Redesigning a nanobody against the ribosome maturation factor RimM

Target, RimM from a Chloroflexota bacterium (possibly one domain of it): MSSSTSKPTSEPLAVARVMGVRGLKGDLRVMSLTDAPERLSVGELVVVEGETAPREILEAGIAKHGPVLRLVGITDRDEASSLIGRHLMAPEPPDDLPAGTYWWHELEGLEVITTNGRAIGLLEEVFRVGSNEVYRVVGSDGEVLVPSLQSIVVKIDVTAGQMTIHDPAEWLEEV
Starting binder, a nanobody (VHH) of 113 residues: DVQLVESGGGLVQPGGSLRLSCAASESLDRLGSYAWYRQGPGEQRELVAVIIGQKHELYADSVKGRFTISRDNAKNMVYLLMSNLRPEDTAVYYCNRGKDGPWGQGTQVTVSS

Modelled complex:
């Protein structure tokens, strides 16, 4: 999976990429980029890369070479062809996130310190394993993977540019 | 210069179990993380499980509840216990400390009815 636009990895992820056109009605052959197949179901909204308004998925199916979608407003082969190579993005998330949630781009670059003030390193990457988010923190002593758990992450202060965690010796050595 | 060598793969029937082993040439890092990845035919390598430090186990959704990662510091081993195996679990399995290699040869798991 790759982003053809090199957009920041901290933005909402693409759910599909347009690979081609099918038929006479502007059907799009896509490559799914999501583990949640319902994101590409009839009635769902996507935002075409380079556009601002969402488009509803009017039809969805599986053909021999993969998923096929039809979007509101894409009604002929010429219009559909203009989308080849573009990503279909999840709709823009709400302007205000619930308390305790953060955009991944706000987390990347935070200084990670312990509750005693000891510097661990910089948060260089957020990634997901199943339903869990993990922070890759890199400092002078190497890499520490920090699970996004309330028992480990004490405070996130994006304005101050800091994340406070319990000392890794406490939770990395728990049996 | 720590080497990680995978073993324990084989042919198994659907619903069966298999334990993969990852042997380290030196003591495991007590504060380190170890992971299992797999790559099926024509697919990209995917993270299957990671153990962070001594006990924080995380799993891909596709294997959660069926696979268990563990480490044995005394034997310098990391294990992947796979149960209720399915044909889609067929892949070469790799053990690594990170996502960027170097990668070993892996161990083949084939699940066929």
């Amino acid at each position: 999976m790759s982003s053809s636009t090199s957009k920041p990895t901290s933005e909402p992820l693409a759910v599909a990429r347009v690979m081609g056109v099918r038929g006479l009605k502007g059907d799009l052959r896509v490559m799914s980029l999501t583990d949640a197949p319902e994101r590409l179901s009839v009635g769902e909204l996507v935002v075409v890369e380079g556009e601002t308004a969402p488009r509803e998925i009017l039809e969805a199916g599986i053909a021999k070479h993969g998923p096929v979608l039809r979007l509101v407003g894409i009604t002929d082969r010429d219009e559909a062809s203009s989308l080849i190579g573009r990503h279909l993005m999840a709709p823009e998330p709400p302007d205000d996130l619930p308390a305790g949630t953060y955009w991944w781009h706000e987390l990347e670059g935070l200084e990670v310190i312990t509750t005693n003030g000891r510097a661990i390193g910089l948060l260089e990457e957020v990634f997901r394993v199943g339903s869990n988010e993990v922070y890759r923190v890199v400092g002078s002593d190497g890499e520490v993977l920090v699970p996004s758990l309330q028992s480990i992450v004490v405070k996130i202060d994006v304005t101050a540019g800091q994340m406070t965690i319990h000392d890794p010796a406490e939770w990395l050595e728990e049996v | 210069d720590v080497q990680l060598v995978e073993s324990g793969g084989g042919l198994v029937q659907p619903g069966g179990s298999l334990r993969l082993s990852c042997a380290a040439s030196e003591s495991l890092d007590r504060l380190g993380s170890y992971a299992w990845y797999r790559q099926g035919p024509g697919e990209q390598r995917e993270l299957v499980a990671v153990i962070i430090g001594q006990k924080h186990e995380l799993y891909a959704d596709s294997v959660k509840g069926r696979f268990t990662i563990s480490r044995d510091n005394a034997k310098n081993m990391v294990y992947l216990l796979m149960s209720n195996l399915r044909p889609e679990d067929t892949a070469v399995y790799y053990c690594n400390r990170g996502k960027d290699g170097p990668w070993g040869q892996g161990t083949q798991v084939t699940v066929s009815s």

RimM helps the small ribosomal subunit mature. Residues are numbered sequentially along each chain shown, so the nanobody numbers follow no antibody scheme. Nothing here was measured: the structures are models, and each verdict on binding reflects how a structure prediction model rated that variant's interface.

The site on the target has two characters. One part is a largely nonpolar strand surface, including F127, V129, L145 and P147, with polar N132 at its edge. The other is the C-terminal end, where W171 and L172 lead into acidic E173 and E174 and then V175. In the starting model, the binder's L47, V50, I52 and L58 covered the strands. Its L31, Q54, K55 and H56 met the C-terminal end, S33 touched L145, and K99 formed a salt bridge with the target's E125.

Variant 1. The substitutions were L58->Y in CDR2 and K99->D in CDR3. Together they are predicted to be highly damaging, and the starting design remained the best so far. L58 had packed against V129 and N132, while K99 had paired with E125. The model placed neither new side chain reliably, so new contacts cannot be read. An aspartate facing E125 would probably repel it, but the pair does not show how much each change cost.

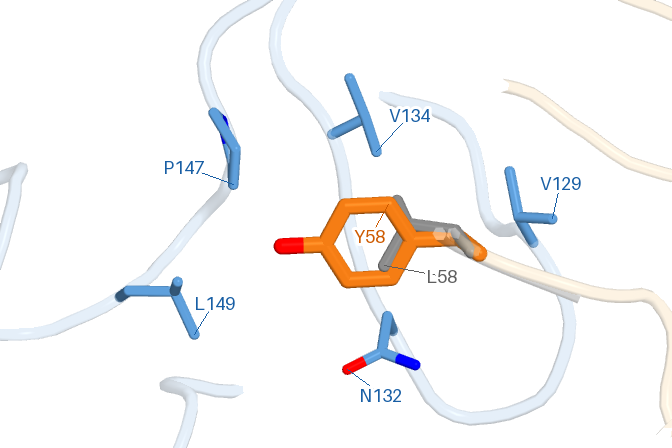
Close-up of L58->Y near target residues V129, N132, V134, P147 and L149, with the old side chain gray, the new one orange and the target's residues blue. In every panel, a dashed line is a polar contact in that particular model; the text follows the consensus of the predictions, so the two can differ.

Variant 2. Here L31->F in CDR1 was combined with I52->L in CDR2. The modelled interaction gets much weaker, so neither substitution was kept. L31 had rested on L172 and E173 of the target, and I52 on L145 and P147. Both replacements are nonpolar like the originals, yet neither could be positioned with confidence. The contacts do not explain so large a loss.

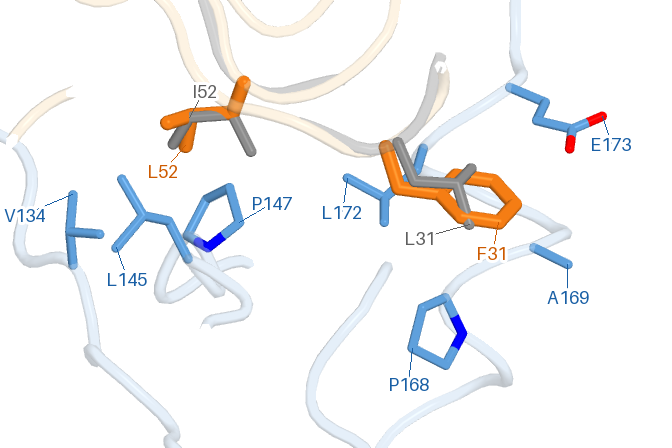
I52->L and L31->F, with the variant laid onto the earlier design's pose, near target residues V134, L145, P147, L172 and E173.

Variant 3. This one paired L31->R in CDR1 with K99->P in CDR3. The modelled interface improves, and both substitutions were carried forward. R31 kept the contacts with L172 and E173, added A169, and formed a salt bridge with E173. P99 had no steady contact, so the old K99 pairing with E125 was gone. Elsewhere, K55 gained a salt bridge with E174 and Q54 reached V175. A positive charge beside the acidic C-terminal end probably helped, though the share due to P99 is unknown.

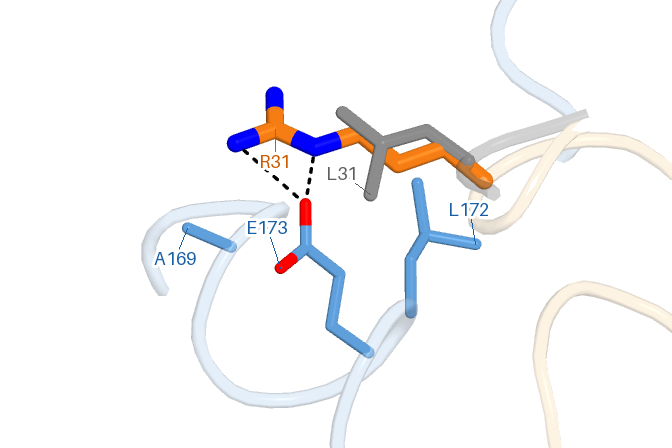
L31->R beside target residues A169, L172 and E173.

Variant 4. Two neighbouring parts of CDR2 changed: G53->E and K55->R. The pair is expected to hurt binding badly, and the best design so far stayed as it was. G53 had only grazed L172, whereas K55 had packed on E174 and formed a salt bridge with it. Neither new side chain had a dependable position. Arginine preserves the positive charge at 55, so a likelier source of trouble is the side chain added where glycine had none; the pair cannot prove it.

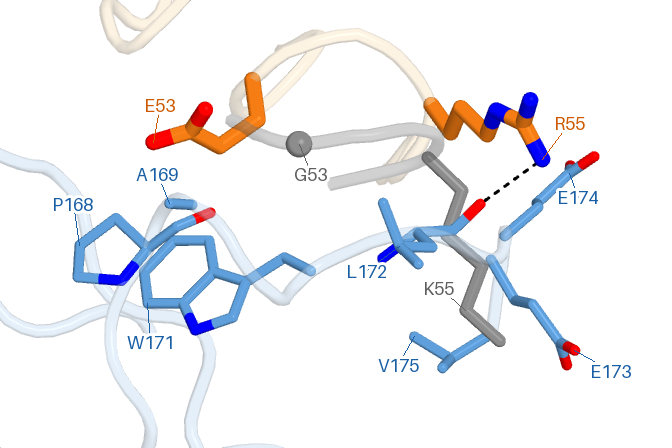
K55->R and G53->E near target residues W171, L172, E173, E174 and V175.

Variant 5. The substitutions were I52->L and G53->D in CDR2, with P99->K in CDR3. The modelled interface deteriorates sharply, and all three were dropped. I52 had been packing on V134, L145 and P147, G53 had lain at the margin of L172, and P99 had made no steady contact. None of the replacements was placed reliably. Adding an acidic side chain at 53, close to the target's own acids, may have been unfavourable, but three changes at once leave the blame unassigned.

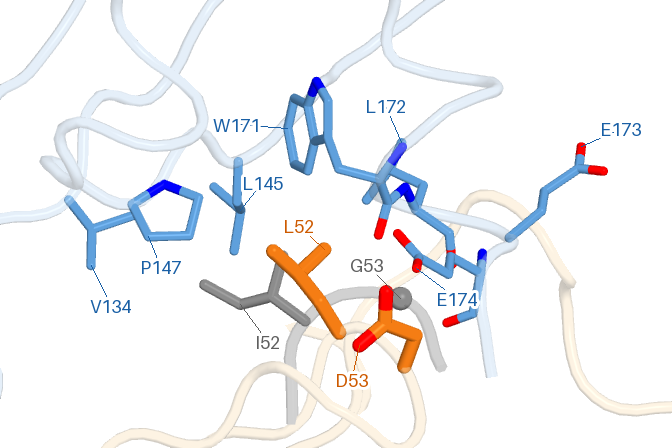
I52->L and G53->D, with the variant laid onto the earlier design's pose, near target residues V134, L145, P147, L172, E173 and E174.

Variant 6. G53->E was tried again, this time with H56->Y, also in CDR2. This combination is predicted to impair binding severely, so G53 and H56 were retained. H56 had packed on P147, I152 and W171, a mostly nonpolar setting in which an aromatic tyrosine might seem at home. The model settled on no trustworthy position for either new residue. The added bulk and charge at 53 could again be responsible, but tyrosine was not tested alone.

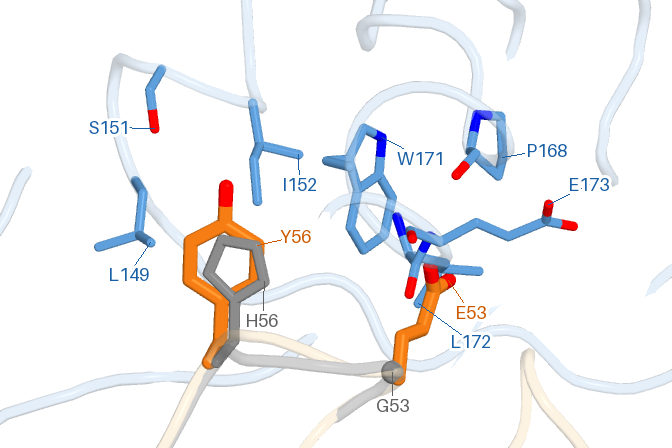
H56->Y and G53->E, with the variant laid onto the earlier design's pose, near target residues L149, I152, W171, L172 and E173.

Variant 7. H56->I in CDR2 came together with P99->N in CDR3. The modelled interaction gets stronger, and the two substitutions joined the best design so far. I56 kept the contact with P147, although those with I152 and W171 were no longer seen. N99 just reached R136 of the target, where P99 had held nothing steadily. Isoleucine's nonpolar side chain is a reasonable match for P147, but the contact list at 56 shrank, so the gain is only partly explained.

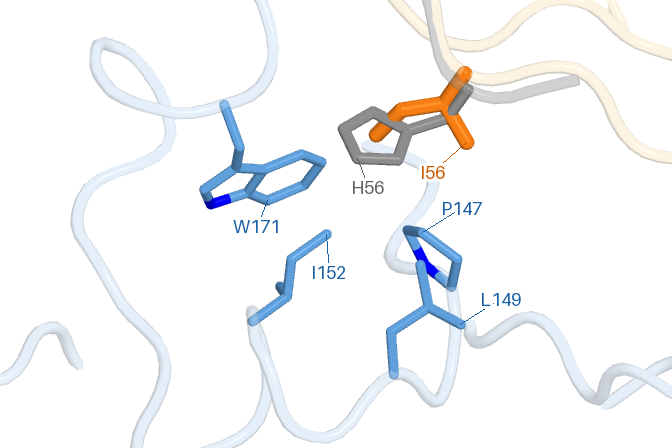
H56->I near target residues P147, L149, I152 and W171.

Variant 8. R30->H in CDR1 was joined by G53->L in CDR2. The result is predicted to be strongly damaging, and both were discarded. R30 had formed a salt bridge with E173, but H30 held no steady contact. L53, by contrast, packed on P168 and W171, and I52 also gained W171. Meanwhile R31 lost its salt bridge with E173 and its packing on A169 and E173. Losing both charge pairings with E173 probably outweighed the new nonpolar contacts.

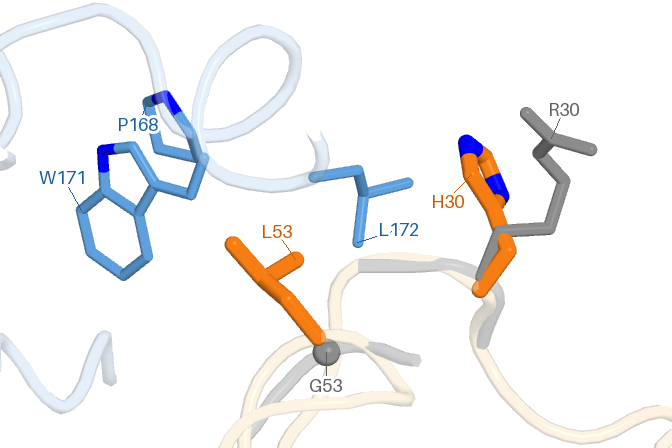
G53->L and R30->H, with the old binder laid onto the new pose, near target residues P168, W171 and L172.

Variant 9. The substitutions were S33->A in CDR1, with G98->W and N99->P in CDR3. The modelled interface improves, and all three were carried forward. G98 had offered only a backbone H-bond to R136; W98 instead packed across F127, V129, V134 and L145. P99 now touched F127 and L145, while A33 made only slight contact with L145. D100 gained a salt bridge with R136, although its negative charge also lay close to E143. A large aromatic side chain on this nonpolar patch is the likeliest contributor, but the three changes were not separated.

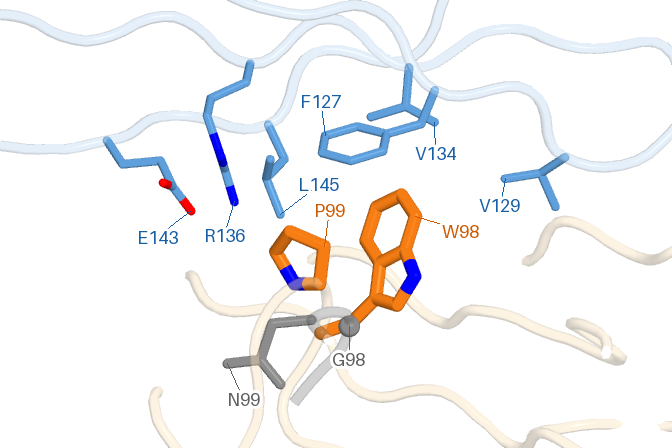
G98->W and N99->P, with the old binder laid onto the new pose, near target residues F127, V129, V134, R136, E143 and L145.

Variant 10. This variant combined A33->D in CDR1 with D100->Q in CDR3. The pair is expected to hurt, so A33 and D100 stayed. D33 packed on L145, which A33 had only brushed, while Q100 lost the salt bridge with R136. P99 also lost L145. New H-bonds appeared, from Q54 to W171 (backbone to backbone, replacing the one with L172) and from K55 to the backbone of E170, without rescuing the prediction. A charged aspartate against nonpolar L145 is a plausible cost.

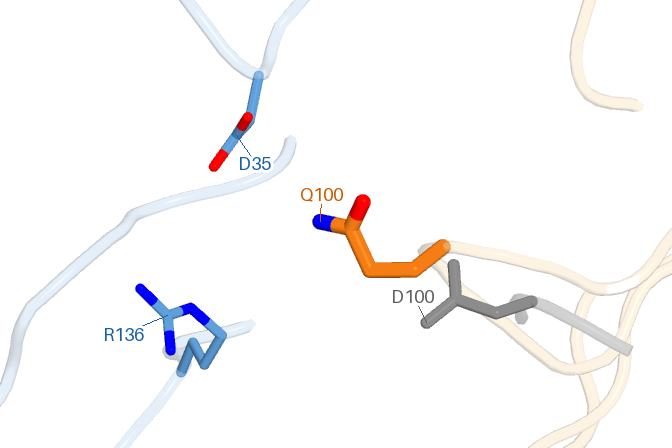
D100->Q near target residues D35 and R136.

Variant 11. Three CDR2 positions changed together: I52->V, G53->L and L58->V. The modelled interaction gets far weaker, and none was kept. V52 touched L145 and P147 instead of V134 and P147, V58 held the same V129 and N132 as L58, and L53 packed on W171 and L172. However, R31 lost L172, and Q54 lost its backbone pairing with L172 and its packing on E173. A bulky side chain at 53 may have disturbed these neighbours, but the smaller valines could also have contributed.

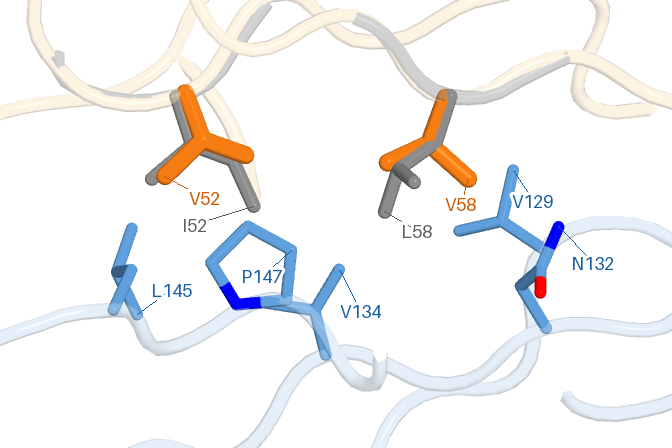
L58->V and I52->V, with the old binder laid onto the new pose, near target residues V129, N132, V134, L145 and P147.

Variant 12. K55->I in CDR2 was combined with W98->F and P99->K in CDR3. Together they are predicted to impair binding, and the best design so far was unchanged. F98 still covered F127, V129 and V134 but no longer L145. K99 formed a salt bridge with E125 and kept F127, also without L145. I55 touched E174 where K55 had packed on V175, and D100 lost its salt bridge with R136. Swapping a positive lysine for nonpolar isoleucine near acidic residues may have been one cost among several.

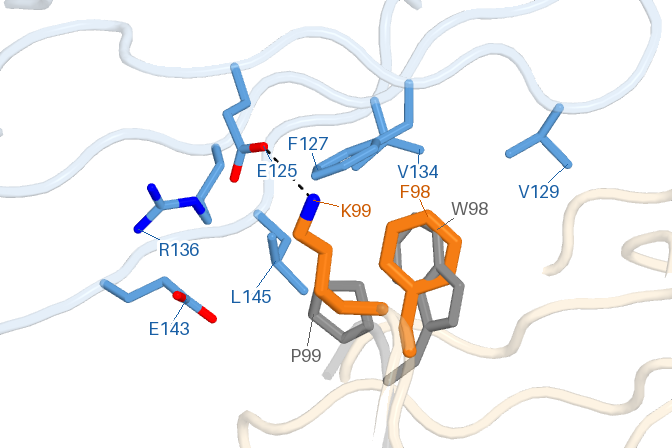
W98->F and P99->K near target residues E125, F127, V129, V134, R136, E143 and L145.

Variant 13. L58->V in CDR2 was paired with D100->Q in CDR3. The modelled interface deteriorates, so both original residues remained. V58 packed on the same V129 and N132 as L58, but Q100 made no steady contact, giving up the salt bridge with R136 as well as the nearness to E143. Valine is smaller than leucine and may fill the space less well; the lost charge pairing is another possible cause, and the two cannot be separated here.

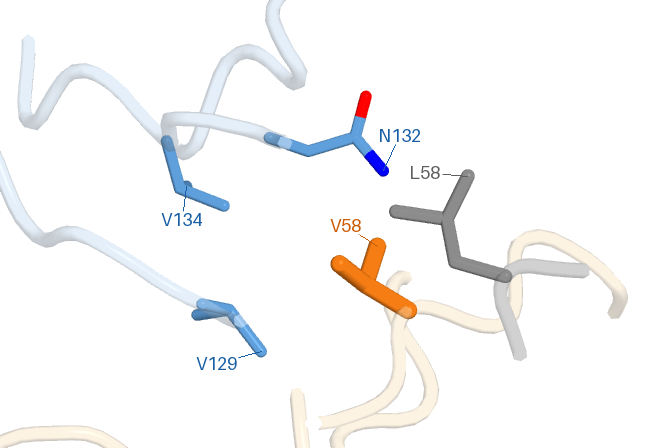
L58->V near target residues V129, N132 and V134.

Variant 14. The substitutions were E57->T in CDR2 and D100->S in CDR3. The pair is predicted to be tolerated, leaving binding about the same, and the best design so far was not replaced. Neither E57 nor T57 had a steady contact with the target. S100 had none either, so the salt bridge between D100 and R136 disappeared at little apparent cost. Leaving the like charge of E143 may have balanced that loss.

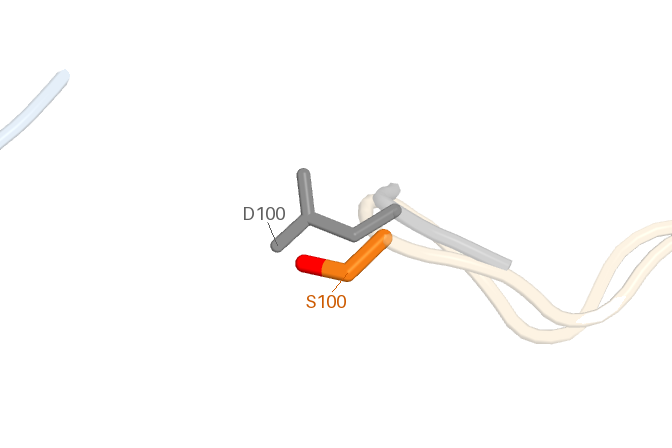
D100->S, with the old binder laid onto the new pose; no target residue is close enough to be drawn.

Variant 15. Two CDR1 substitutions were made, R31->Q and A33->F. The modelled interaction gets much weaker, and neither was adopted. On paper the contacts grew: Q31 kept L172 and gained packing and an H-bond with E173, F33 packed on L145 and L172, and R30 formed a salt bridge with E173. Against that, I52 lost V134 and Q54 lost E174. Phenylalanine's bulk at 33 may have pushed neighbours out of place, though the change at 31 may also have mattered.

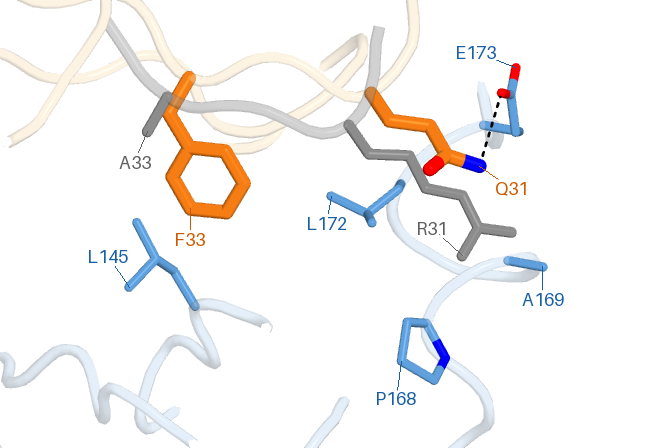
R31->Q and A33->F near target residues L145, P168, A169, L172 and E173.

Variant 16. K55->I and P99->K returned, now with W98 left in place. This combination is predicted to be highly damaging, and it was set aside. The binder's pose shifted. I55 packed on W171 and E174, while K99 kept F127 but lost L145. I56 exchanged W171 for L149 and I152, Q54 let go of E174, and D100 lost R136. Variant 12 had the same two substitutions plus W98->F and fared less badly, so the phenylalanine was probably not the main cause of its loss.

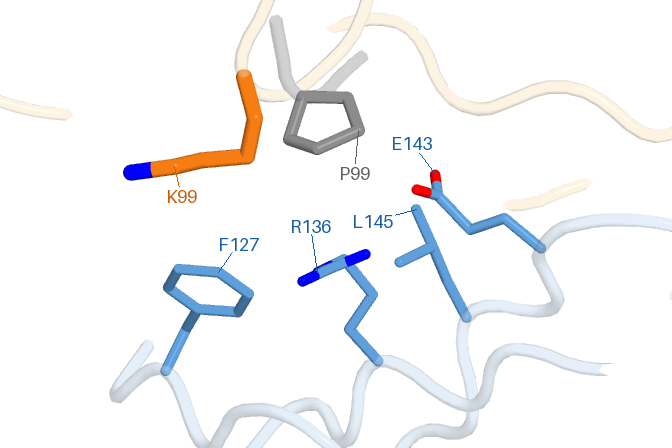
P99->K near target residues F127, R136, E143 and L145.

Variant 17. V50->L, I56->H and L58->I were all made in CDR2. The trio is expected to hurt binding, and the earlier residues were kept. L50 still packed on V129, and I58 on V129 and N132. H56 held W171, adding an H-bond to its backbone, but traded P147 for I152. D61 lost G130 and P99 lost L145. The polar histidine may suit this nonpolar pocket less well than isoleucine, in keeping with variant 7, though neither test isolated it.

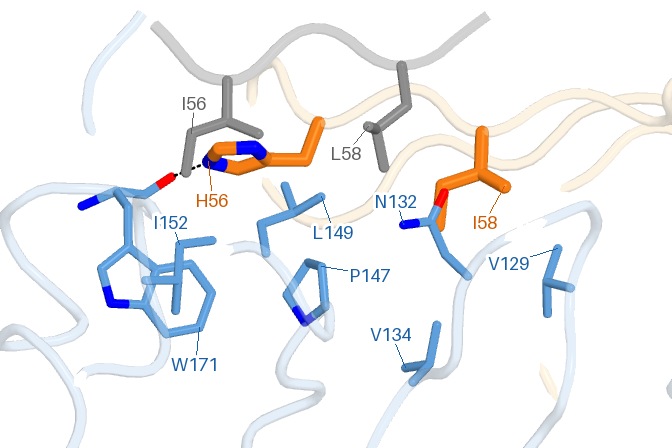
I56->H and L58->I near target residues V129, N132, V134, P147, I152 and W171.

The best design overall was variant 9. It differs from the start by L31->R, S33->A, H56->I, G98->W and K99->P, and its modelled interaction is far stronger than the starting design's.

Final binder: DVQLVESGGGLVQPGGSLRLSCAASESLDRRGAYAWYRQGPGEQRELVAVIIGQKIELYADSVKGRFTISRDNAKNMVYLLMSNLRPEDTAVYYCNRWPDGPWGQGTQVTVSS

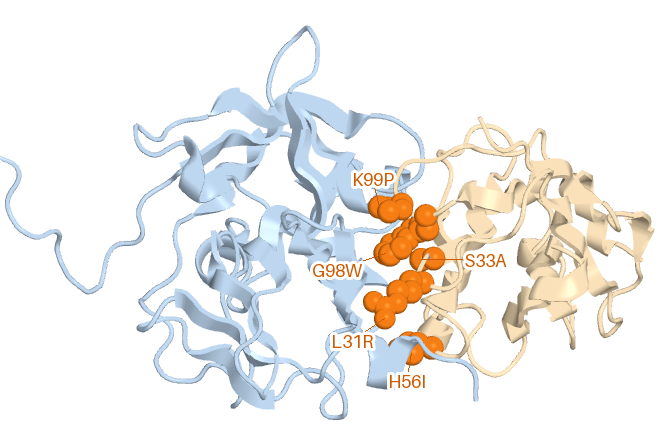
The whole final complex, with the target pale blue, the binder pale orange, and the side chains that differ from the start shown as orange spheres.

What this target wants, as far as the predictions favor anything, is a nonpolar binder face against its strands and a well-ordered, partly positive edge at its acidic C-terminal end. On the strands, W98 covers F127, V129, V134 and L145, joined by P99 on F127 and L145. A broad aromatic side chain suits 98. At 99, proline appears in the best design, and every return to lysine accompanied a loss, even when lysine paired with E125. V50, I52 and L58 are best left as medium-sized nonpolar residues: even close relatives came with losses, always alongside other changes. Isoleucine is favored over histidine at 56, where it meets P147 and W171.

At the C-terminal end, R31 and K55 bring positive charge near E173 and E174. In the final model, however, they are seen packing on L172 and V175 rather than forming salt bridges, so charge is only part of the case for them. Q54 contributes a backbone H-bond with L172 and packing on the two glutamates. The predictions favor keeping G53 bare, since all five variants with a side chain there did far worse, and keeping 33 small, although neither position was tested alone. D100 looks negotiable: its salt bridge with R136 was lost without clear harm in variant 14. The broader caution is that added contacts do not guarantee a better interface, because several variants gained them and still lost ground.